The target is an OmpR/PhoB-type domain-containing protein from Nesterenkonia.

Target sequence: MTETAPEVADDDYSLSMRTRSGELEIVGNEVRLPEPHQEPIRLAPGPLALMRVLVKAQGAVLSRNHLLTVLPHCGSEHALEMWVSRLRRSLPDPEMVKTVVKRGYRLAV

Starting minibinder sequence: QEIVSEKEFEKAGDLFYKKYPKKFKEFLKTYEKSAKDPEIGLKGAEKYNKYFIEDGYELKFIDNEFVLIRLN

Predicted structure:
Amino acid sequence: MTETAPEVADDDYSLSMRTRSGELEIVGNEVRLPEPHQEPIRLAPGPLALMRVLVKAQGAVLSRNHLLTVLPHCGSEHALEMWVSRLRRSLPDPEMVKTVVKRGYRLAV
Amino acid sequence: QEIVSEKEFEKAGDLFYKKYPKKFKEFLKTYEKSAKDPEIGLKGAEKYNKYFIEDGYELKFIDNEFVLIRLN
Repeated sequence: MTETAPEVADDDYSLSMRTRSGELEIVGNEVRLPEPHQEPIRLAPGPLALMRVLVKAQGAVLSRNHLLTVLPHCGSEHALEMWVSRLRRSLPDPEMVKTVVKRGYRLAV
Repeated sequence: QEIVSEKEFEKAGDLFYKKYPKKFKEFLKTYEKSAKDPEIGLKGAEKYNKYFIEDGYELKFIDNEFVLIRLN
């Protein structure tokens, strides 16, 4: 009988999303973009948490209130905007994170 | 000359927004643009420093990043 302990370490730390350019993946604290010339991007905890939530939404728009509820340690109405700015700075194309006026934020697909 | 933590920066940002919400939005756009153009970051530090000085901070652009330094 063979028992495999790591079956549990998976969905929360390894996420993917289909994009027009191919598959975007998050593995641990790294974002792997579909472009072949692109190095994986290591994200700090705040931007990482935000990126994970946006990838889980698969391109759907998430409201600011929803994001504040699900993001750990994002403790103010304007910290979220700074987290979005930091995530955009970490990405080779800041336009990957879309502000949907009066609705919230989404990843471009 | 000590750079504050990201959490303290976020708290300073909240104070900035409460007083000058439109300028805070401009500051965030400047921050995003500075990733690919360091001159925008240097000019941004000069332009927006006054909004942080009010709350005891100096805004600088060091190593392609905005940082705050607590004033004594």

All structures and outcomes here are computed, not measured, with each effect judged by comparing predicted interfaces.

The first variant makes the edit Glu32→Leu in the binder's second helix, and the modelled interface deteriorates sharply. Glu32 hydrogen-bonds to target Ser85 and forms a salt bridge with target Arg88, lying against both. With leucine the binder cannot be placed reliably, so there are no new contacts to explain the result. The starting sequence remains the working design, on which the next edits are made.

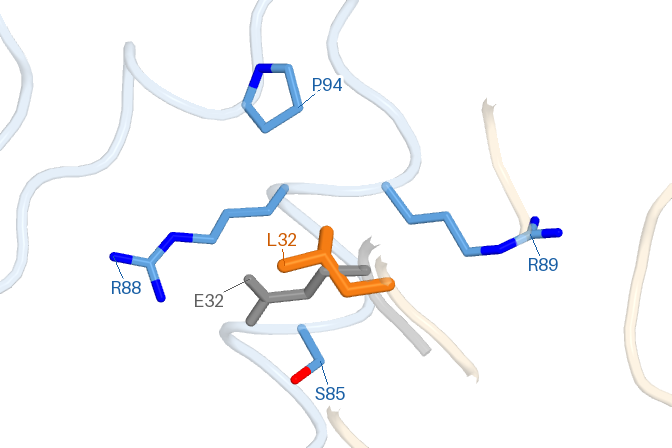
Binder Glu32→Leu, with the old side chain gray, the new one orange, and target Ser85, Arg88, Arg89 and Pro94 blue. Dashes in these pictures mark polar contacts in a single prediction; the description keeps to bonds found in a majority of the models.

With Glu10→Asp and Gly13→Phe, both in the binder's first helix, the modelled interface deteriorates. Asp10 keeps the hydrogen bond to target Trp83 and the salt bridge to Arg86 but no longer rests on target Met82. Phe13 now leans on that methionine, which glycine only grazed. These contacts do not show which edit is responsible, and neither is kept.

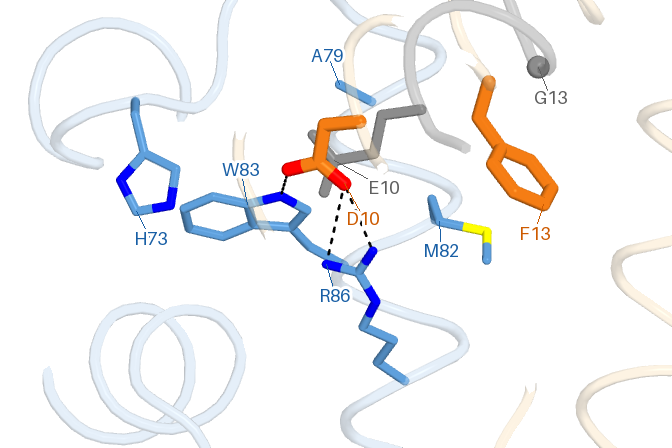
Binder Glu10→Asp and Gly13→Phe beside target His73, Ala79, Met82, Trp83 and Arg86.

Pairing Glu10→Asp with Glu32→Ile improves the modelled interface. Asp10 gives up the bond to target Trp83 but retains Met82 and Arg86 and adds Ala79, while binder Glu6 gains its own salt bridge to Arg86. Ile32 loses the polar bonds to target Ser85 and Arg88, yet still packs against them and also reaches Pro94. Its branched shape may fit that patch, since the similarly hydrophobic leucine fared badly, though the two edits cannot be separated here. Both enter the working design.

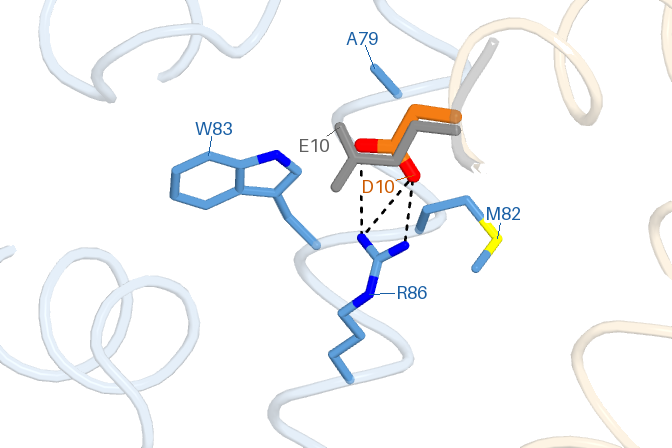
Binder Glu10→Asp with target Ala79, Met82, Trp83 and Arg86.

The next variant combines Lys18→Glu and Tyr31→Phe, and the modelled interface deteriorates. Binder position 18, in the first helix, makes no lasting contact either way. In the second helix, removing Tyr31's hydroxyl preserves the backbone hydrogen bond with target Arg89 but ends the packing against it, and binder Phe9 and Asp10 come away from target Met82. The hydroxyl may help seat the binder, although the charge reversal could also matter. Both edits are dropped.

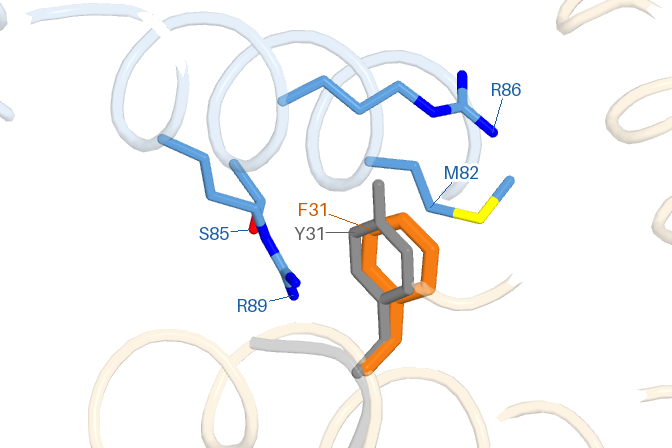
Binder Tyr31→Phe near target Met82, Ser85, Arg86 and Arg89, with the old binder overlaid on the new pose.

When Gly13→Phe is made alongside Glu65→Asp, the modelled interface deteriorates greatly. Phe13 merely brushes target Met82, while the shorter acid at 65, on the binder's second strand, loses the salt bridge to target Arg89. Binder Glu6 also lets go of target Arg86. The added ring seems to offer little in return for these lost charge pairs, and the working design stands.

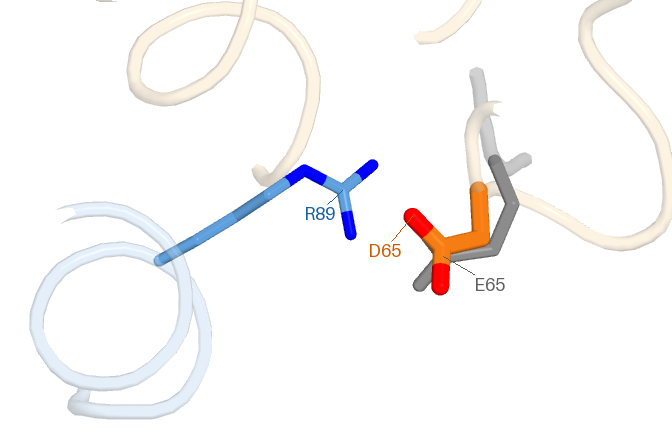
Binder Glu65→Asp next to target Arg89.

Asp14→Glu, alone in the first helix, improves the modelled interface. Asp14 hydrogen-bonds to Ser76 in a target loop, whereas Glu14 lies against target His78 and makes a backbone hydrogen bond with it. Binder Asp10 and Phe24 also pick up His78, although Tyr17 loses it. The extra methylene plausibly lets the acid settle against this end of the target helix. The edit is carried forward.

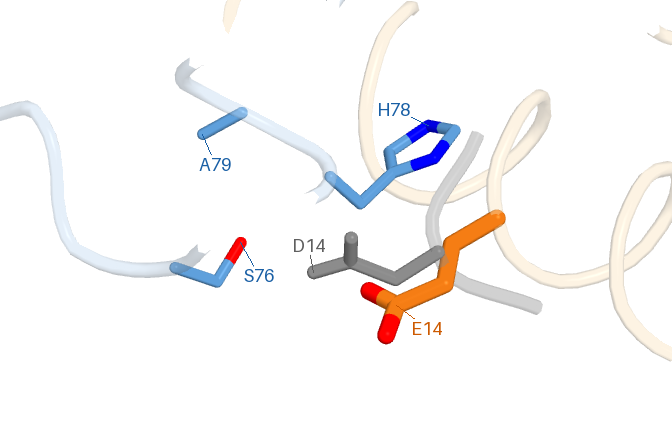
Binder Asp14→Glu with target Ser76, His78 and Ala79.

Under Glu6→Lys and Phe61→Met, the modelled interface deteriorates. Lys6, in the first helix, still touches target Arg86, but a salt bridge has become a meeting of like charges. Binder position 61, on the first strand, hardly reaches target Arg89 with either side chain. The charge reversal is the likelier cause, though it is not tested alone, and the variant is set aside.

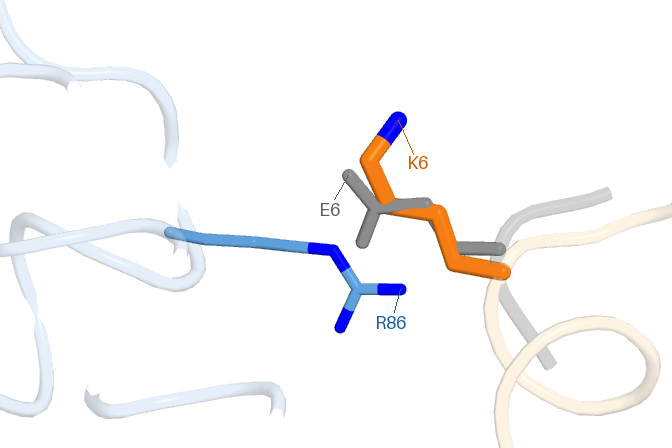
Binder Glu6→Lys beside target Arg86.

Asp10→Tyr makes the modelled interface deteriorate steeply. Tyrosine keeps the contacts with target His78 and Met82, but replaces the Arg86 salt bridge with packing and a hydrogen bond. Binder Leu28 meanwhile loses target Met82. The ring may be too bulky to let the neighboring side chains sit well, so Asp10 stays.

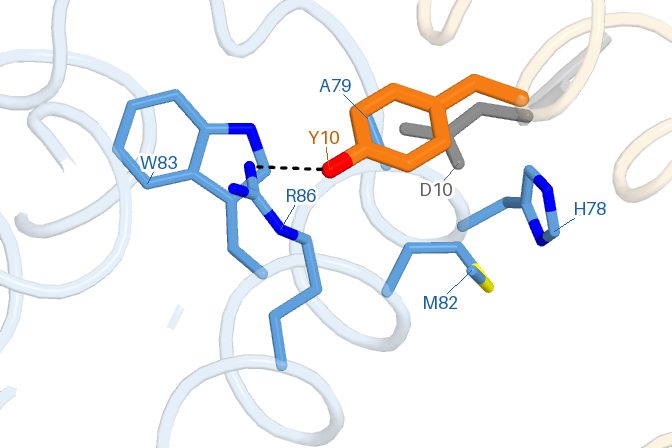
Binder Asp10→Tyr among target His78, Ala79, Met82, Trp83 and Arg86.

With Asp10→Thr and Phe16→Leu, the modelled interface improves. Thr10 nestles against target Ala79 and Met82 and hydrogen-bonds to Arg86, giving up the salt bridge and the backbone bond with His78. Along the same helix, binder Glu6 adds a backbone hydrogen bond with Arg86, Phe9 regains Met82, and Glu14 shifts from His78 to Ala79. Binder position 16 stays out of the interface, which suggests that threonine's compact fit is what helps, without excluding an indirect effect of leucine. Both edits join the working design.

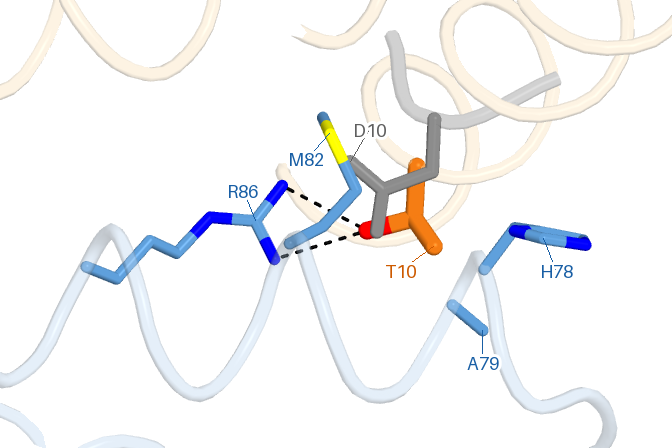
Binder Asp10→Thr with target His78, Ala79, Met82 and Arg86.

Glu14→Met comes with Ser34→Glu, and the modelled interface deteriorates severely. In the working design, Glu14 rests on target Ala79, and Ser34, in the second helix, hydrogen-bonds to target Arg89. The variant yields no trustworthy arrangement of the complex, so its contacts cannot apportion the loss. It is discarded.

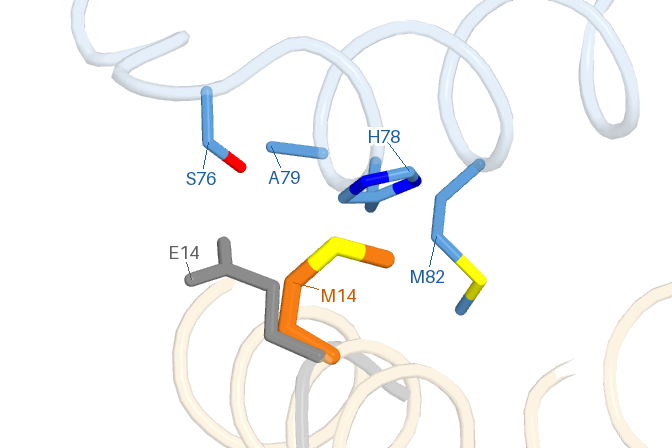
Binder Glu14→Met, overlaid on the earlier design's pose, near target Ser76, His78, Ala79 and Met82.

After Thr30→Ile and Ile32→Glu in the second helix, the modelled interface deteriorates. Binder position 30 has no stable partner on the target before or after. Glu32 recovers its hydrogen bond to target Ser85 and its salt bridge to Arg88 but loses Pro94. Nonpolar packing there may be worth more than polar bonds, which must compete with water. Neither edit is adopted.

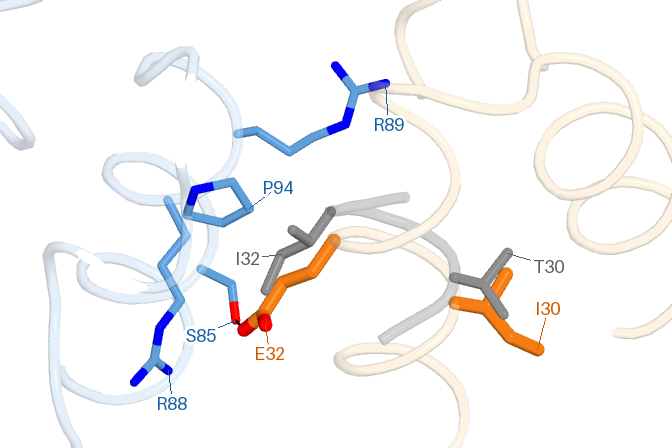
Binder Ile32→Glu and Thr30→Ile with target Ser85, Arg88, Arg89 and Pro94.

Combining Thr10→Asp with Ile32→Glu also makes the modelled interface deteriorate. The acids restore salt bridges to target Arg86 and Arg88 and hydrogen bonds to Trp83 and Ser85. However, binder position 10 loses target Met82, position 32 loses Pro94, and Glu14 loses Ala79. Added polar bonds again appear not to repay lost packing, and the working design is unchanged.

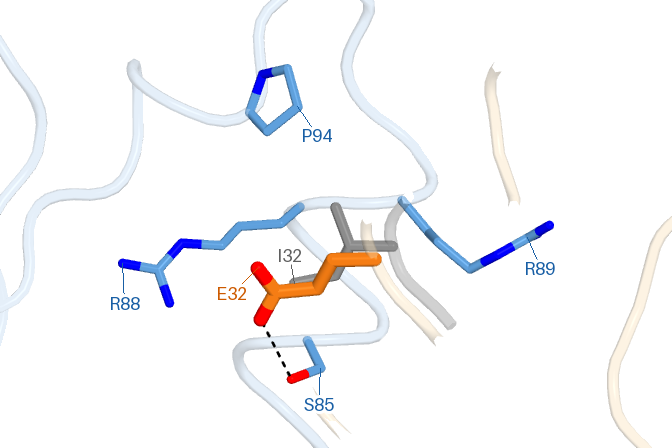
Binder Ile32→Glu beside target Ser85, Arg88, Arg89 and Pro94.

With Thr10→Glu by itself, the modelled interface deteriorates. Glutamate keeps target Met82, hydrogen-bonds to Trp83 and forms a salt bridge with Arg86. Yet neither it nor binder Glu14 now lies against target Ala79, and binder Glu6 loses its backbone bond with Arg86. This single edit suggests that compact fit matters more than charge at position 10. Threonine is retained.

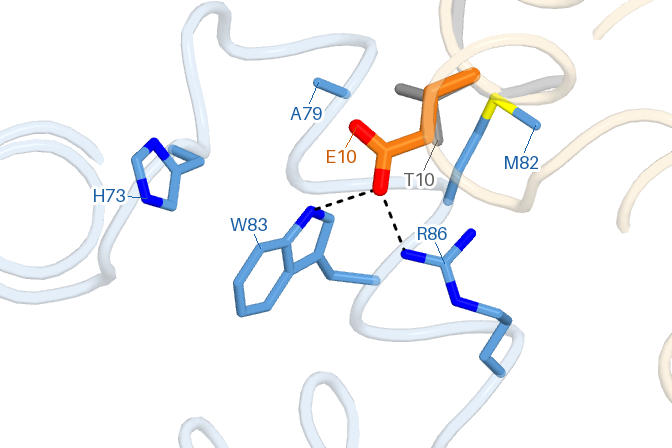
Binder Thr10→Glu among target His73, Ala79, Met82, Trp83 and Arg86.

Lys7→Arg and Glu65→Asp together leave the modelled interface essentially unchanged. Arg7, in the first helix, settles against target His73, which lysine only skimmed, and this time Asp65 holds the salt bridge to target Arg89. The shorter acid can evidently be tolerated, which casts suspicion on Gly13→Phe in their earlier pairing, though the surrounding sequence differs. The edits are not carried forward.

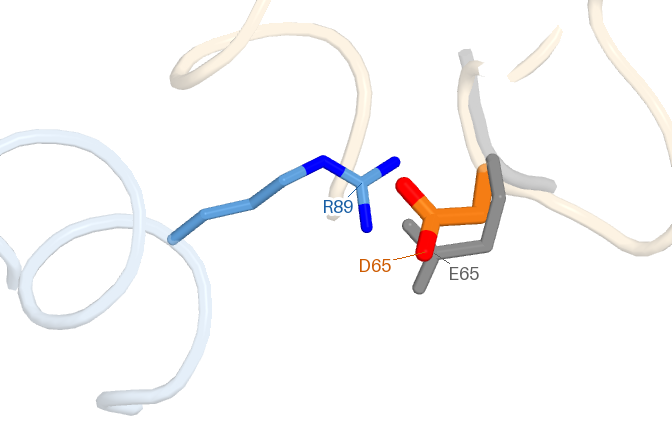
Binder Glu65→Asp with target Arg89.

Glu14→Thr causes the modelled interface to deteriorate. Threonine keeps the packing against target Ala79 and even adds His78, so the contacts do not account for the loss. Since aspartate also trails glutamate here, side-chain length may play a part. Glu14 remains.

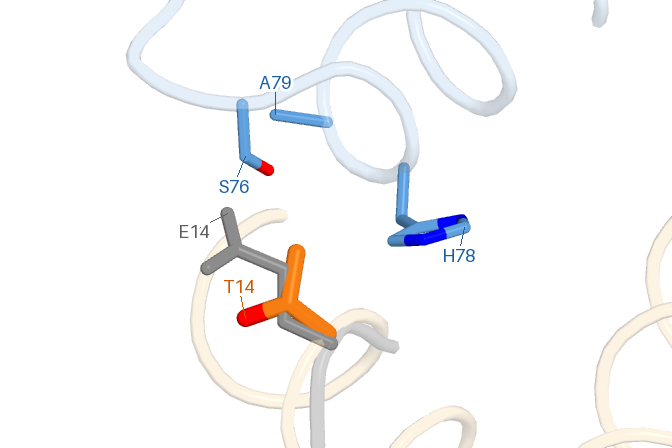
Binder Glu14→Thr near target Ser76, His78 and Ala79.

When Glu14→Trp accompanies Glu65→Asp, the modelled interface deteriorates drastically. The binder sits differently on the target: Trp14 loses Ala79 and finds no consistent partner, while Asp65 leaves target Arg89 to pair with Arg42 and touch Ala44. Because Asp65 was tolerated alongside Arg7, the large indole is the more probable cause. Both edits are rejected.

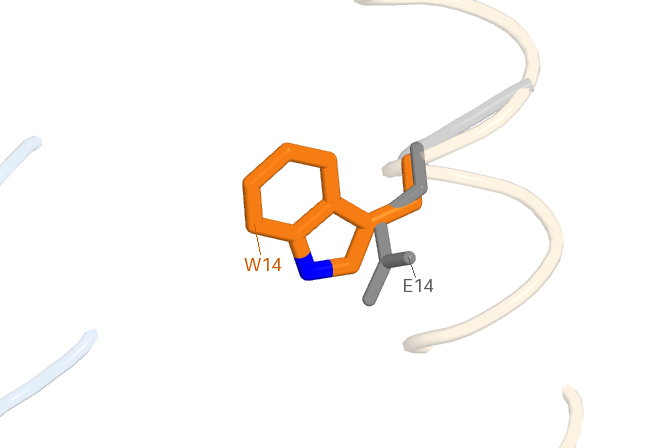
Binder Glu14→Trp, with the old binder overlaid on the new pose and no target residue near enough to draw.

The best design overall carries Glu10→Thr, Asp14→Glu, Phe16→Leu and Glu32→Ile. Its modelled interface is confidently predicted and greatly improved over the start.

Final sequence: QEIVSEKEFTKAGELLYKKYPKKFKEFLKTYIKSAKDPEIGLKGAEKYNKYFIEDGYELKFIDNEFVLIRLN

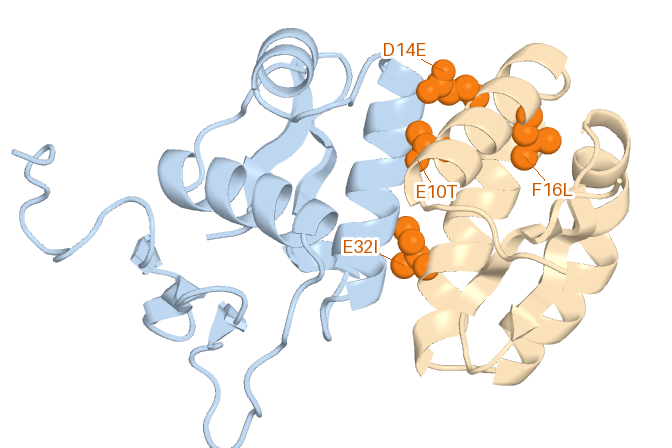
The final complex, with the target pale blue, the binder pale orange, and side chains that differ from the start as orange spheres.

The predictions favor a binder that lays two helices along the target's surface from His78 to Arg89, combining close packing with well-placed acids. In the binder's first helix, they favor an acid at 6 facing target Arg86, a compact threonine at 10 against Ala79, Met82 and Arg86, and glutamate at 14 beside Ala79. In the second, they favor tyrosine at 31 across target Ser85, Arg86 and Arg89, and isoleucine at 32 reaching Pro94. The preferences for Glu6, Tyr31 and Ile32 rest on paired edits and are less certain.

Binder Phe9, Tyr17, Phe24 and Leu28 cover target His78, Glu81 and Met82, while binder Lys25 pairs with Glu81 and Lys36 bonds to the backbone of target Pro92; none of these was varied. Target Arg89 is surrounded by binder Ser34, Ala35, Asn64 and an acid at 65.

The predictions disfavor long or aromatic side chains at binder position 10, shorter ones at 14, and leucine at 32. On paired evidence, they also disfavor lysine at 6, phenylalanine at 13, large hydrophobic residues at 14 and possibly glutamate at 34. At positions 10 and 32, they prefer a snug fit to an extra salt bridge.